User: The target is the probable GTP-binding protein EngB from Bacteroides thetaiotaomicron: MEITSAEFVISNTDVKKCPTGVFPEYAFIGRSNVGKSSLINMLTARKGLAMTSATPGKTMLINHFLINQSWYLVDLPGYGYARRGQKGKDQIRTIIEDYILEREQMTNLFVLIDSRLEPQKIDLEFMEWLGENGIPFSIIFTKADKLKGGRLKMNINNYLRELSKEWEELPPYFISSSENRTGRTEILDYIENISKEVYKNK

The starting binder is a nanobody: QVQLVESGGGLVQPGGSLRLSCAASGFDISRFIMIWVRQAPGKGPEWIAYIWKIFPVNRDDSTKGRFTISRDNAKNTLYLQMTSLKPEDTALYYCARARFNPDSIAYRGPGTQVTVSS

Predicted structure:
Amino acid sequence: MEITSAEFVISNTDVKKCPTGVFPEYAFIGRSNVGKSSLINMLTARKGLAMTSATPGKTMLINHFLINQSWYLVDLPGYGYARRGQKGKDQIRTIIEDYILEREQMTNLFVLIDSRLEPQKIDLEFMEWLGENGIPFSIIFTKADKLKGGRLKMNINNYLRELSKEWEELPPYFISSSENRTGRTEILDYIENISKEVYKNK
Amino acid sequence: QVQLVESGGGLVQPGGSLRLSCAASGFDISRFIMIWVRQAPGKGPEWIAYIWKIFPVNRDDSTKGRFTISRDNAKNTLYLQMTSLKPEDTALYYCARARFNPDSIAYRGPGTQVTVSS
Repeated sequence: MEITSAEFVISNTDVKKCPTGVFPEYAFIGRSNVGKSSLINMLTARKGLAMTSATPGKTMLINHFLINQSWYLVDLPGYGYARRGQKGKDQIRTIIEDYILEREQMTNLFVLIDSRLEPQKIDLEFMEWLGENGIPFSIIFTKADKLKGGRLKMNINNYLRELSKEWEELPPYFISSSENRTGRTEILDYIENISKEVYKNK
Repeated sequence: QVQLVESGGGLVQPGGSLRLSCAASGFDISRFIMIWVRQAPGKGPEWIAYIWKIFPVNRDDSTKGRFTISRDNAKNTLYLQMTSLKPEDTALYYCARARFNPDSIAYRGPGTQVTVSS
């Protein structure tokens, strides 16, 4: 997929205030600091379109970006924000869960995992919640350029092996690096292929 | 307990129409990818279409434009509307609930036979 336009549309904390219409939505989520903003900027070829923010109010936002006048890229709040108290964690969880469960246009969910880390409990629990609720998702392993030699392959193989203990079939996955644009074409082609089949049914 | 039960199959003439139904129980079909698959004797399974949330998606070029997947969330029922039926459409048709993506089946029904013949 070639990116011909990418525009910020709206930020909100309420799934009911998301844009109206019938454009498919492709949502991105992960732990805070997983590299989500950098990935979005790399995918769209737009510097600063998605911004990393430590401001508490900004980290609780659902951000819609209109891509090629035909689909939304959705930037969801990060889960597992360690600096928040229990009320803040509950608020973020509610925003995330309401979007995922209630947003009728959500077409696919990409769960971002830092390729450098061993399987983290919070990521595994989130994916378990997705499976319990029948939410289809794909994994994007981020920051692949930060690992040298065979360590990247070893880390990803170990992660998938740990998933296979609980999951009979693994979700699709992508390997990405915002530094060298690894995975950009594969992720955008995946989105394009689904979108083409959706539009053919109209 | 998850259960899927298909109905509406039978014998139909070429060029005819048929609507298959899939009654679901034990879960809310509006929350899952729901799939129609067919299998003729001696052939592999063919994914026809799936629906998730508001988007139906065709998977089989030979049935595109003739077969339409839909659902009624209030009745917890999935449908396959079939038109312009051909002898090549003769198969066992079954509905399924996906696991992670439309290629991954978690549950399926026993199916309903569709036979297209003069």

Where do they meet?

Reply: With each chain numbered sequentially, not by an antibody scheme, CDR1 lies against target G134 and P136, and CDR3 against target W167 and E169. CDR2 spans the target's loops around V22 and E104 and its helix bearing E197 and N201. All structures and binding changes here are computed, not measured.

User: Binder N58 hydrogen-bonds to target N201. True or false: N58A would boost affinity.

Reply: False; predicted affinity goes down. No reliable pose emerges, so the missing amide hydrogen bond is only a possible cause.

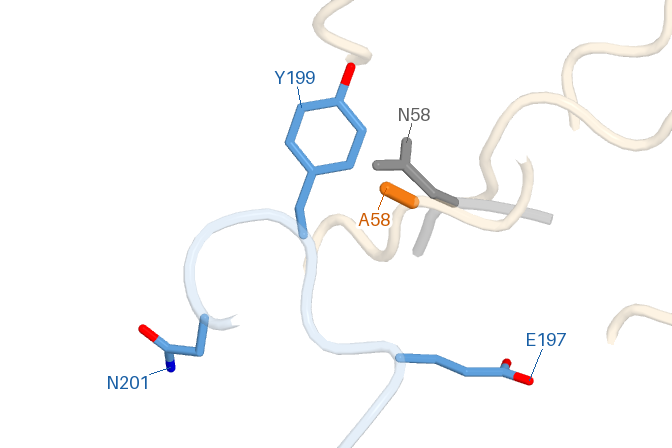
N58A is shown near target E197, Y199 and N201, with the old side chain gray, the new one orange and target residues blue. Dashes in these pictures mark polar contacts in a single prediction; a bond that most other predictions lack is treated as absent in the text.

User: Binder I33 rests on target P136, and binder S104 hydrogen-bonds to target E169. Is I33F with S104Y a gain-of-binding design?

Reply: No, it is predicted to lose binding. Its placement is uncertain, and either larger side chain might crowd the interface.

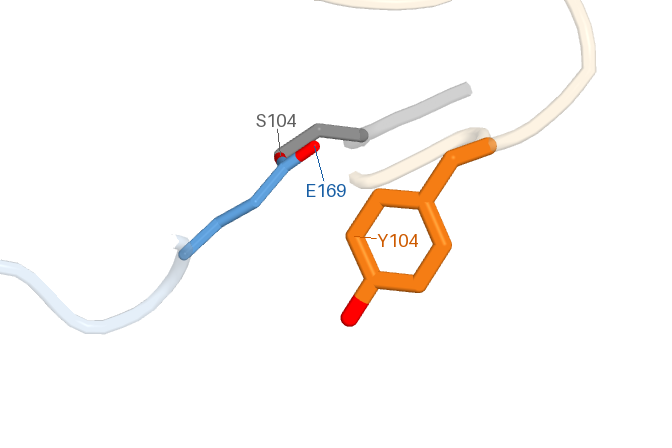
S104Y is shown beside target E169.

User: Binder W52 contacts target M106, T107, I135 and P136; binder I54 contacts target E104 and Q105. Does W52Y with I54G damage the interface?

Reply: No, it likely benefits predicted binding, and this becomes the parent sequence for further substitutions. The tyrosine keeps target T107 and P136, the glycine retains backbone bonding to target E104, and binder R59 and R99 gain salt bridges to target E197 and E169. Smaller side chains may let the binder settle differently, though neither substitution is isolated.

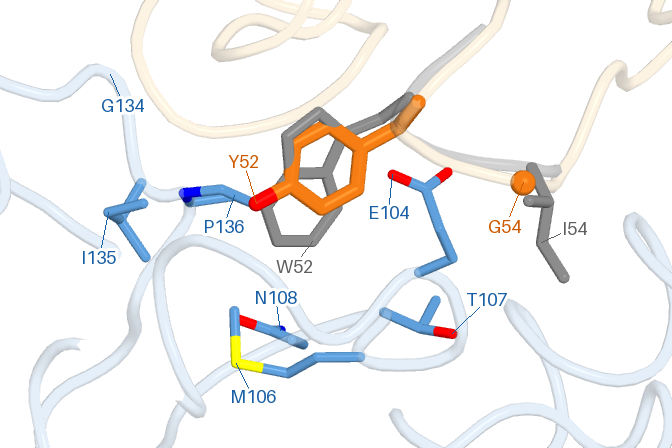
W52Y and I54G are shown with target E104, M106, T107 and P136.

User: Binder R31 hydrogen-bonds to target N133, binder K53 to the backbone of target I100 and R103, and binder G54 to target E104. Does a design with R31K, K53R and G54I bind better or worse?

Reply: Far better, by prediction, making it the parent sequence. The lysine only grazes target N133 and G134, the arginine keeps both backbone bonds, and the isoleucine lies against target V22, E104 and Q105. Restored packing or arginine's broader hydrogen-bonding group could contribute.

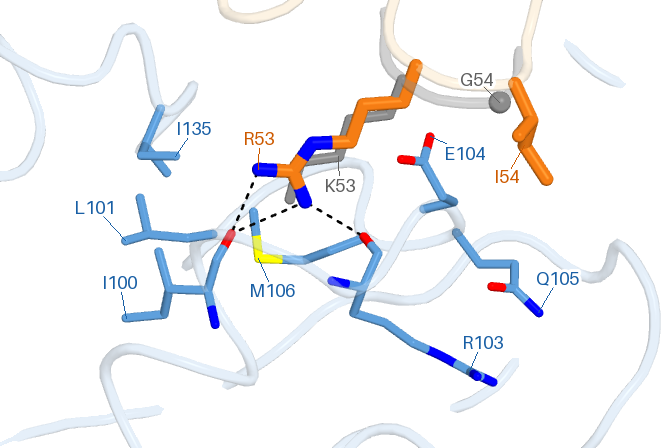
K53R and G54I are shown with target I100, R103, E104 and Q105.

User: Binder Y50 hydrogen-bonds to target E197, binder Y52 rests on target P136, and binder N101 skims target P172 and Y190. Which way does binding move with Y50I, Y52F and N101Y?

Reply: Sharply downward, in the prediction. The new tyrosine reaches target Y190, I194 and E197, but the isoleucine loses the hydrogen bond and the phenylalanine moves to target T107, I194 and V198. Removing two hydroxyls may outweigh the added packing.

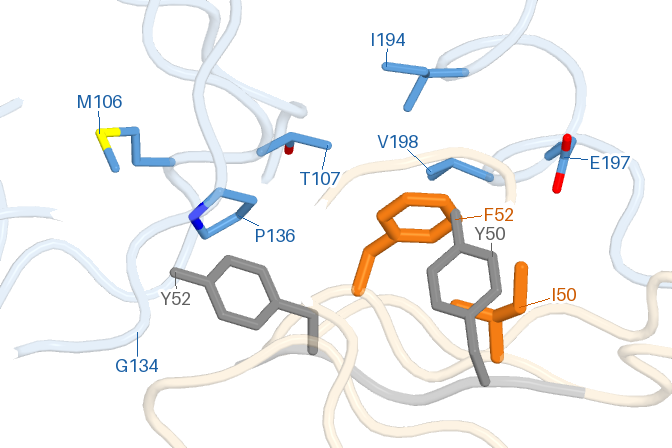
Y52F and Y50I are shown with target T107, P136, I194 and E197.

User: Binder N58 contacts target N201, and binder S104 bonds to target E169. Would N58S with S104R tighten or loosen the grip?

Reply: Loosen it greatly, as modelled. The serine still bonds to target N201 and the arginine pairs with target E169, but binder R59 and R99 lose salt bridges to target E197 and E168. The added charge may disturb existing pairings.

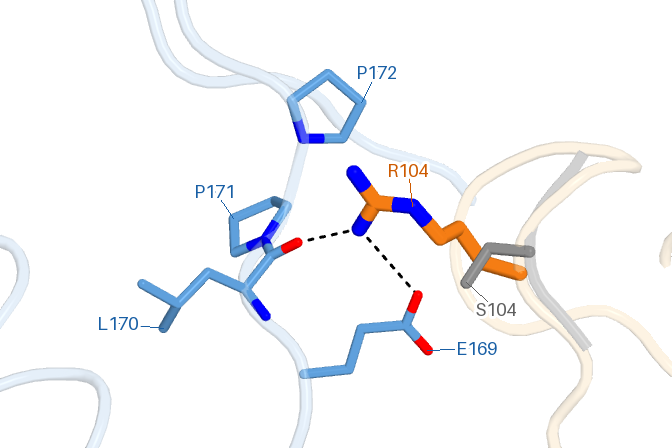
S104R is shown with target E169, L170, P171 and P172.

User: Binder F55 sits against target V22, P24, Q105 and V198; binder F100 against target F137, W167 and E169 through P172. True or false: F55S with F100V would raise affinity.

Reply: False; computed affinity falls steeply. The serine hydrogen-bonds to target T107, and the valine keeps only target F137 and W167. Both probably cover too little nonpolar surface.

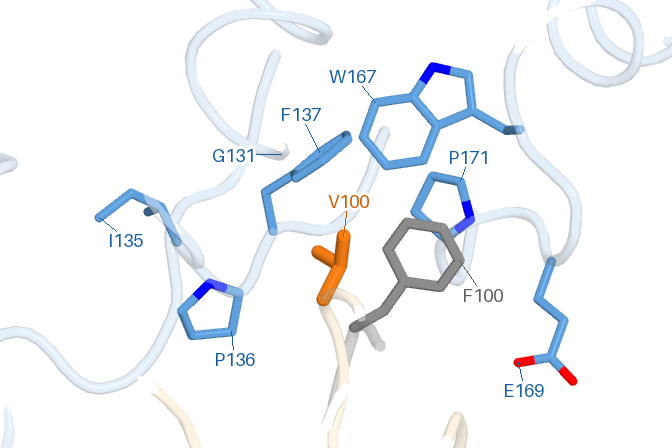
F100V is shown with target F137, W167, E169 and P171.

User: Binder R53 bonds to the backbone of target I100 and R103 and leans on target E104. Should R53K alone count as a gain of binding?

Reply: No, the predicted loss is large. Lysine keeps those contacts, so they don't explain it. Binder I54, V57 and N58 lose contacts, hinting that arginine helps position CDR2 in this parent sequence.

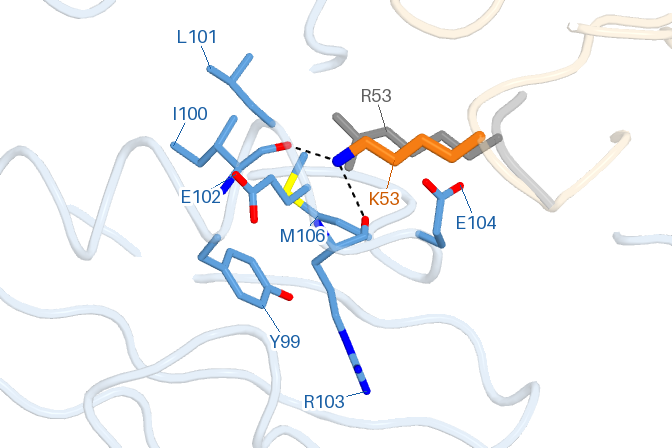
R53K is shown with target I100, R103 and E104.

User: The backbone of binder P56 bonds to target N201, and binder F100 occupies the patch around target W167. Does P56I with F100Y harm the interface?

Reply: No, predicted binding likely holds, and the parent sequence stays. The isoleucine just brushes target N201, while the tyrosine keeps the ring's contacts and bonds to target E169's backbone. Gains and losses may cancel.

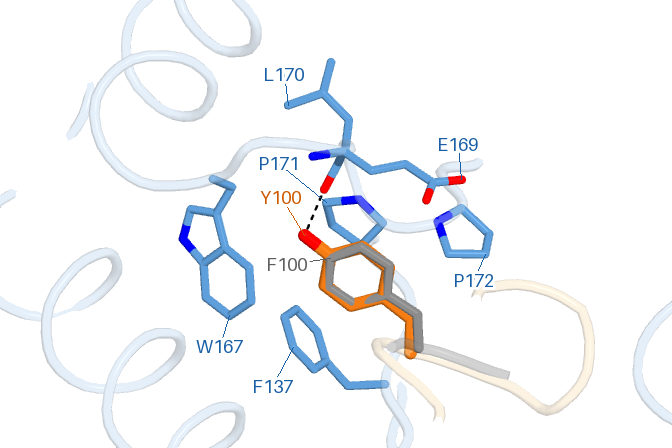
F100Y is shown with target F137, W167 and E169 through P172.

User: Binder K31 grazes target N133 and G134, and binder Y50 bonds to target E197. Is K31S with Y50R better or worse than the parent sequence?

Reply: Much worse; expected binding drops. The serine skims target G134 and the arginine forms a salt bridge with target E197, but binder R53 loses its backbone bonds to target I100 and R103. The new pairing may pull CDR2 out of place.

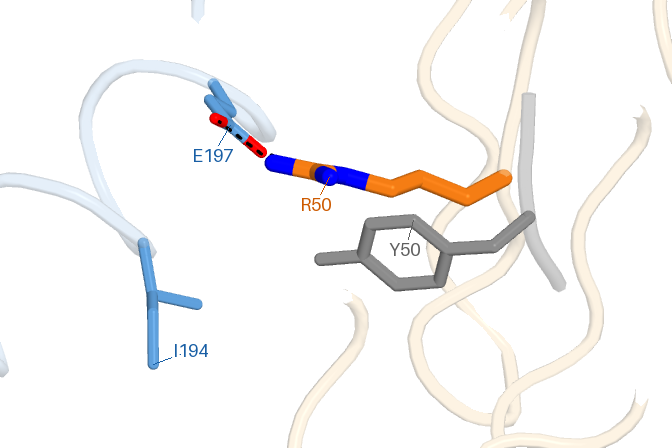
Y50R is shown with target I194 and E197.

User: Binder Y52, P56 and F100 meet target P136, N201 and the W167 patch, respectively. In which direction do Y52L, P56L and F100L take binding?

Reply: Downward: modelled binding deteriorates badly. In the same order, the leucines contact target T107, hardly reach target N201 and keep only target P171. Leucine probably replaces the flat rings poorly, though the three effects aren't separable.

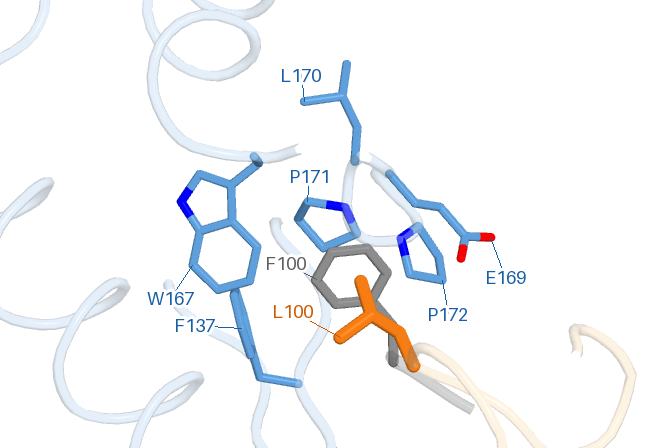
F100L is shown with target F137, W167 and P171.

User: Binder F55 nestles by target V22, P24 and V198, while binder N101 brushes target P172 and Y190. Would F55Y with N101M tighten or loosen the grip?

Reply: Loosen it markedly, the prediction says. There is no dependable pose to explain why; burying a hydroxyl among nonpolar residues is one possibility.

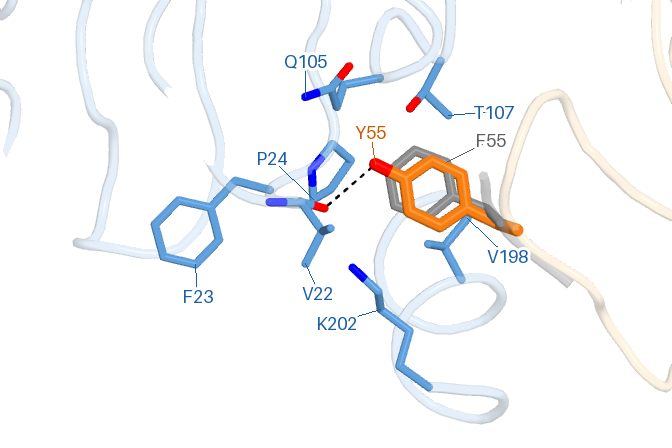
F55Y is shown with target V22, P24, Q105 and V198.

User: Binder V57 touches target E197 and V198. True or false: V57Y would boost affinity.

Reply: True, predicted affinity rises slightly, and this becomes the parent sequence. Tyrosine keeps both contacts and adds target T107 and I194, plausibly filling spare room along the helix. Binder R59 loses its salt bridge to target E197, perhaps limiting the gain.

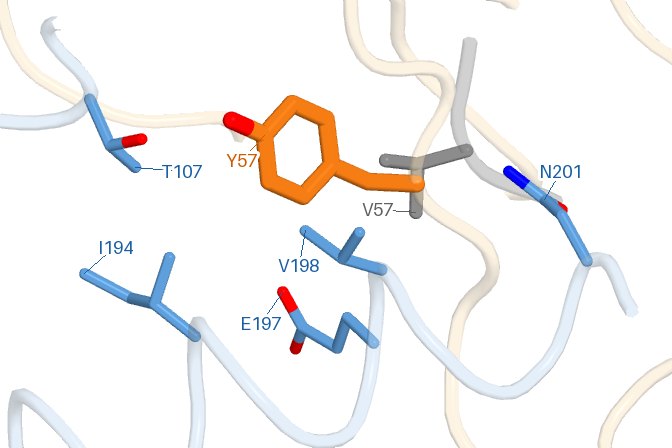
V57Y is shown with target T107, I194, E197 and V198.

User: Binder R53 still bonds to target I100 and R103, and binder N101 skims target P172 and Y190. Is R53K with N101S a gain-of-binding design?

Reply: No, the computed change is about neutral, so neither is kept. Lysine preserves the backbone bonds, and serine makes no lasting contact. Since R53K alone is costly in the earlier parent sequence, binder Y57 or S101 may compensate here.

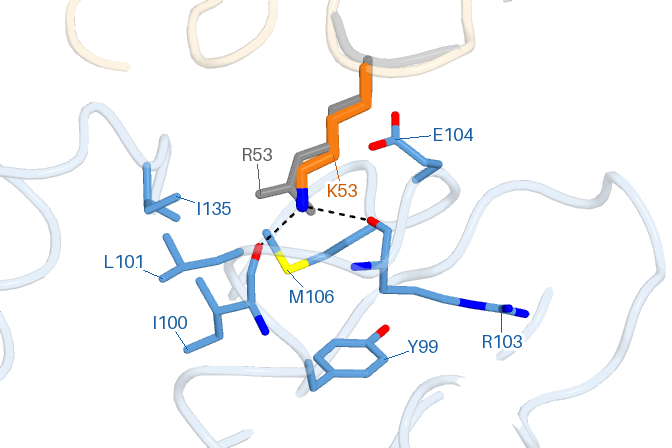
R53K is shown with target I100, R103, E104 and M106.

User: Binder F55, Y57 and F100 cover the patches around target P24, I194 and W167, respectively. Do F55G, Y57V and F100G together damage the interface?

Reply: Yes, predicted binding likely suffers severely, and the binder shifts. The valine retains target E197 and V198, but both glycines make only glancing contact. Losing three rings probably strips away much of the packing.

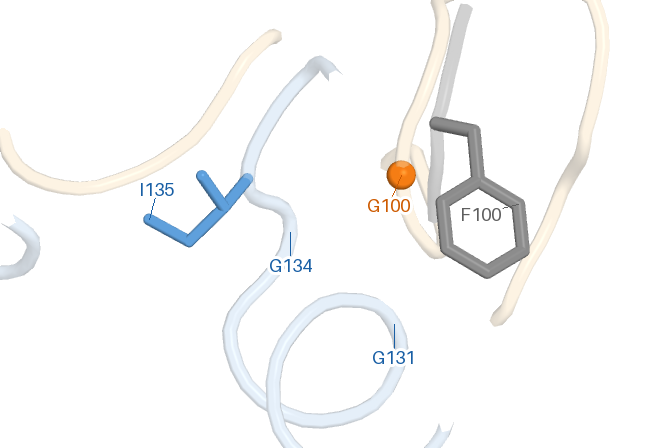
F100G is shown near target G131, G134 and I135, with the old binder laid onto the new pose.

User: Binder K31 lightly touches target N133 and G134. Does K31R bind better or worse?

Reply: Neither; predicted binding is about the same, and the parent sequence stays. Arginine hydrogen-bonds to target N133, which apparently adds little.

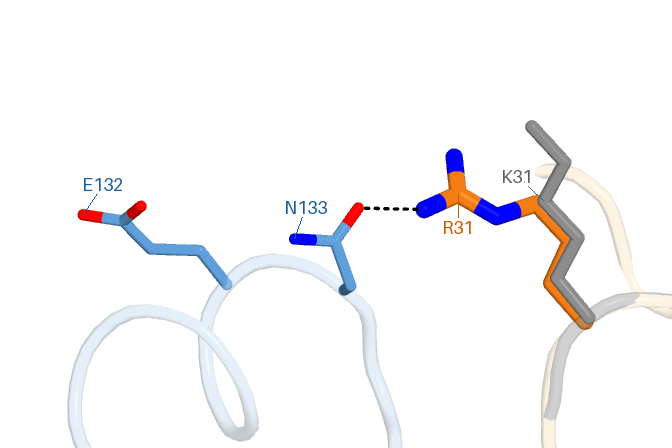
K31R is shown with target E132 and N133.

User: Which design is best overall?

Reply: The one carrying R31K, W52Y, K53R and V57Y, which has a confidently modelled interface and is predicted to bind far better than the start: QVQLVESGGGLVQPGGSLRLSCAASGFDISKFIMIWVRQAPGKGPEWIAYIYRIFPYNRDDSTKGRFTISRDNAKNTLYLQMTSLKPEDTALYYCARARFNPDSIAYRGPGTQVTVSS

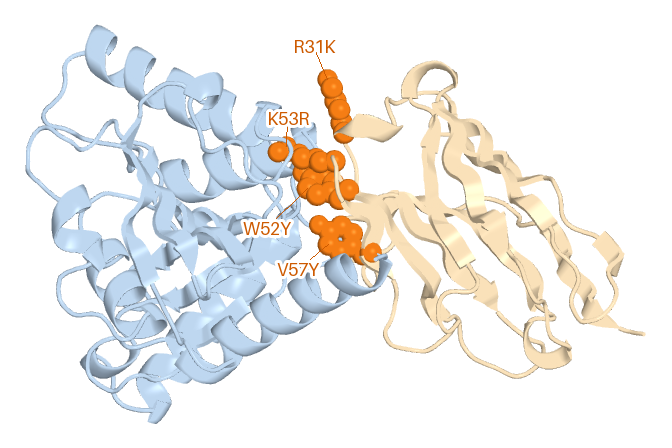
The whole final complex is shown with the target pale blue, the binder pale orange and side chains that differ from the start as orange spheres.

User: What does this target want from a binder?

Reply: The predictions favor aromatic rings on its largely nonpolar patches: binder F55 by target P24 and V198, phenylalanine or tyrosine at binder position 100 by target F137 and W167, and, more modestly, binder Y57 by target I194. They also favor hydrogen bonds from binder N58 to target N201, binder Y50 to target E197, and binder R53 to the backbone of target I100 and R103, although lysine serves in one context. Binder position 31 accepts lysine or arginine.

They disfavor small or aliphatic replacements at binder positions 55 and 100, and new arginines at binder positions 50 and 104, whose salt bridges come with losses elsewhere. Those warnings rest on combined substitutions, so each position's share is uncertain.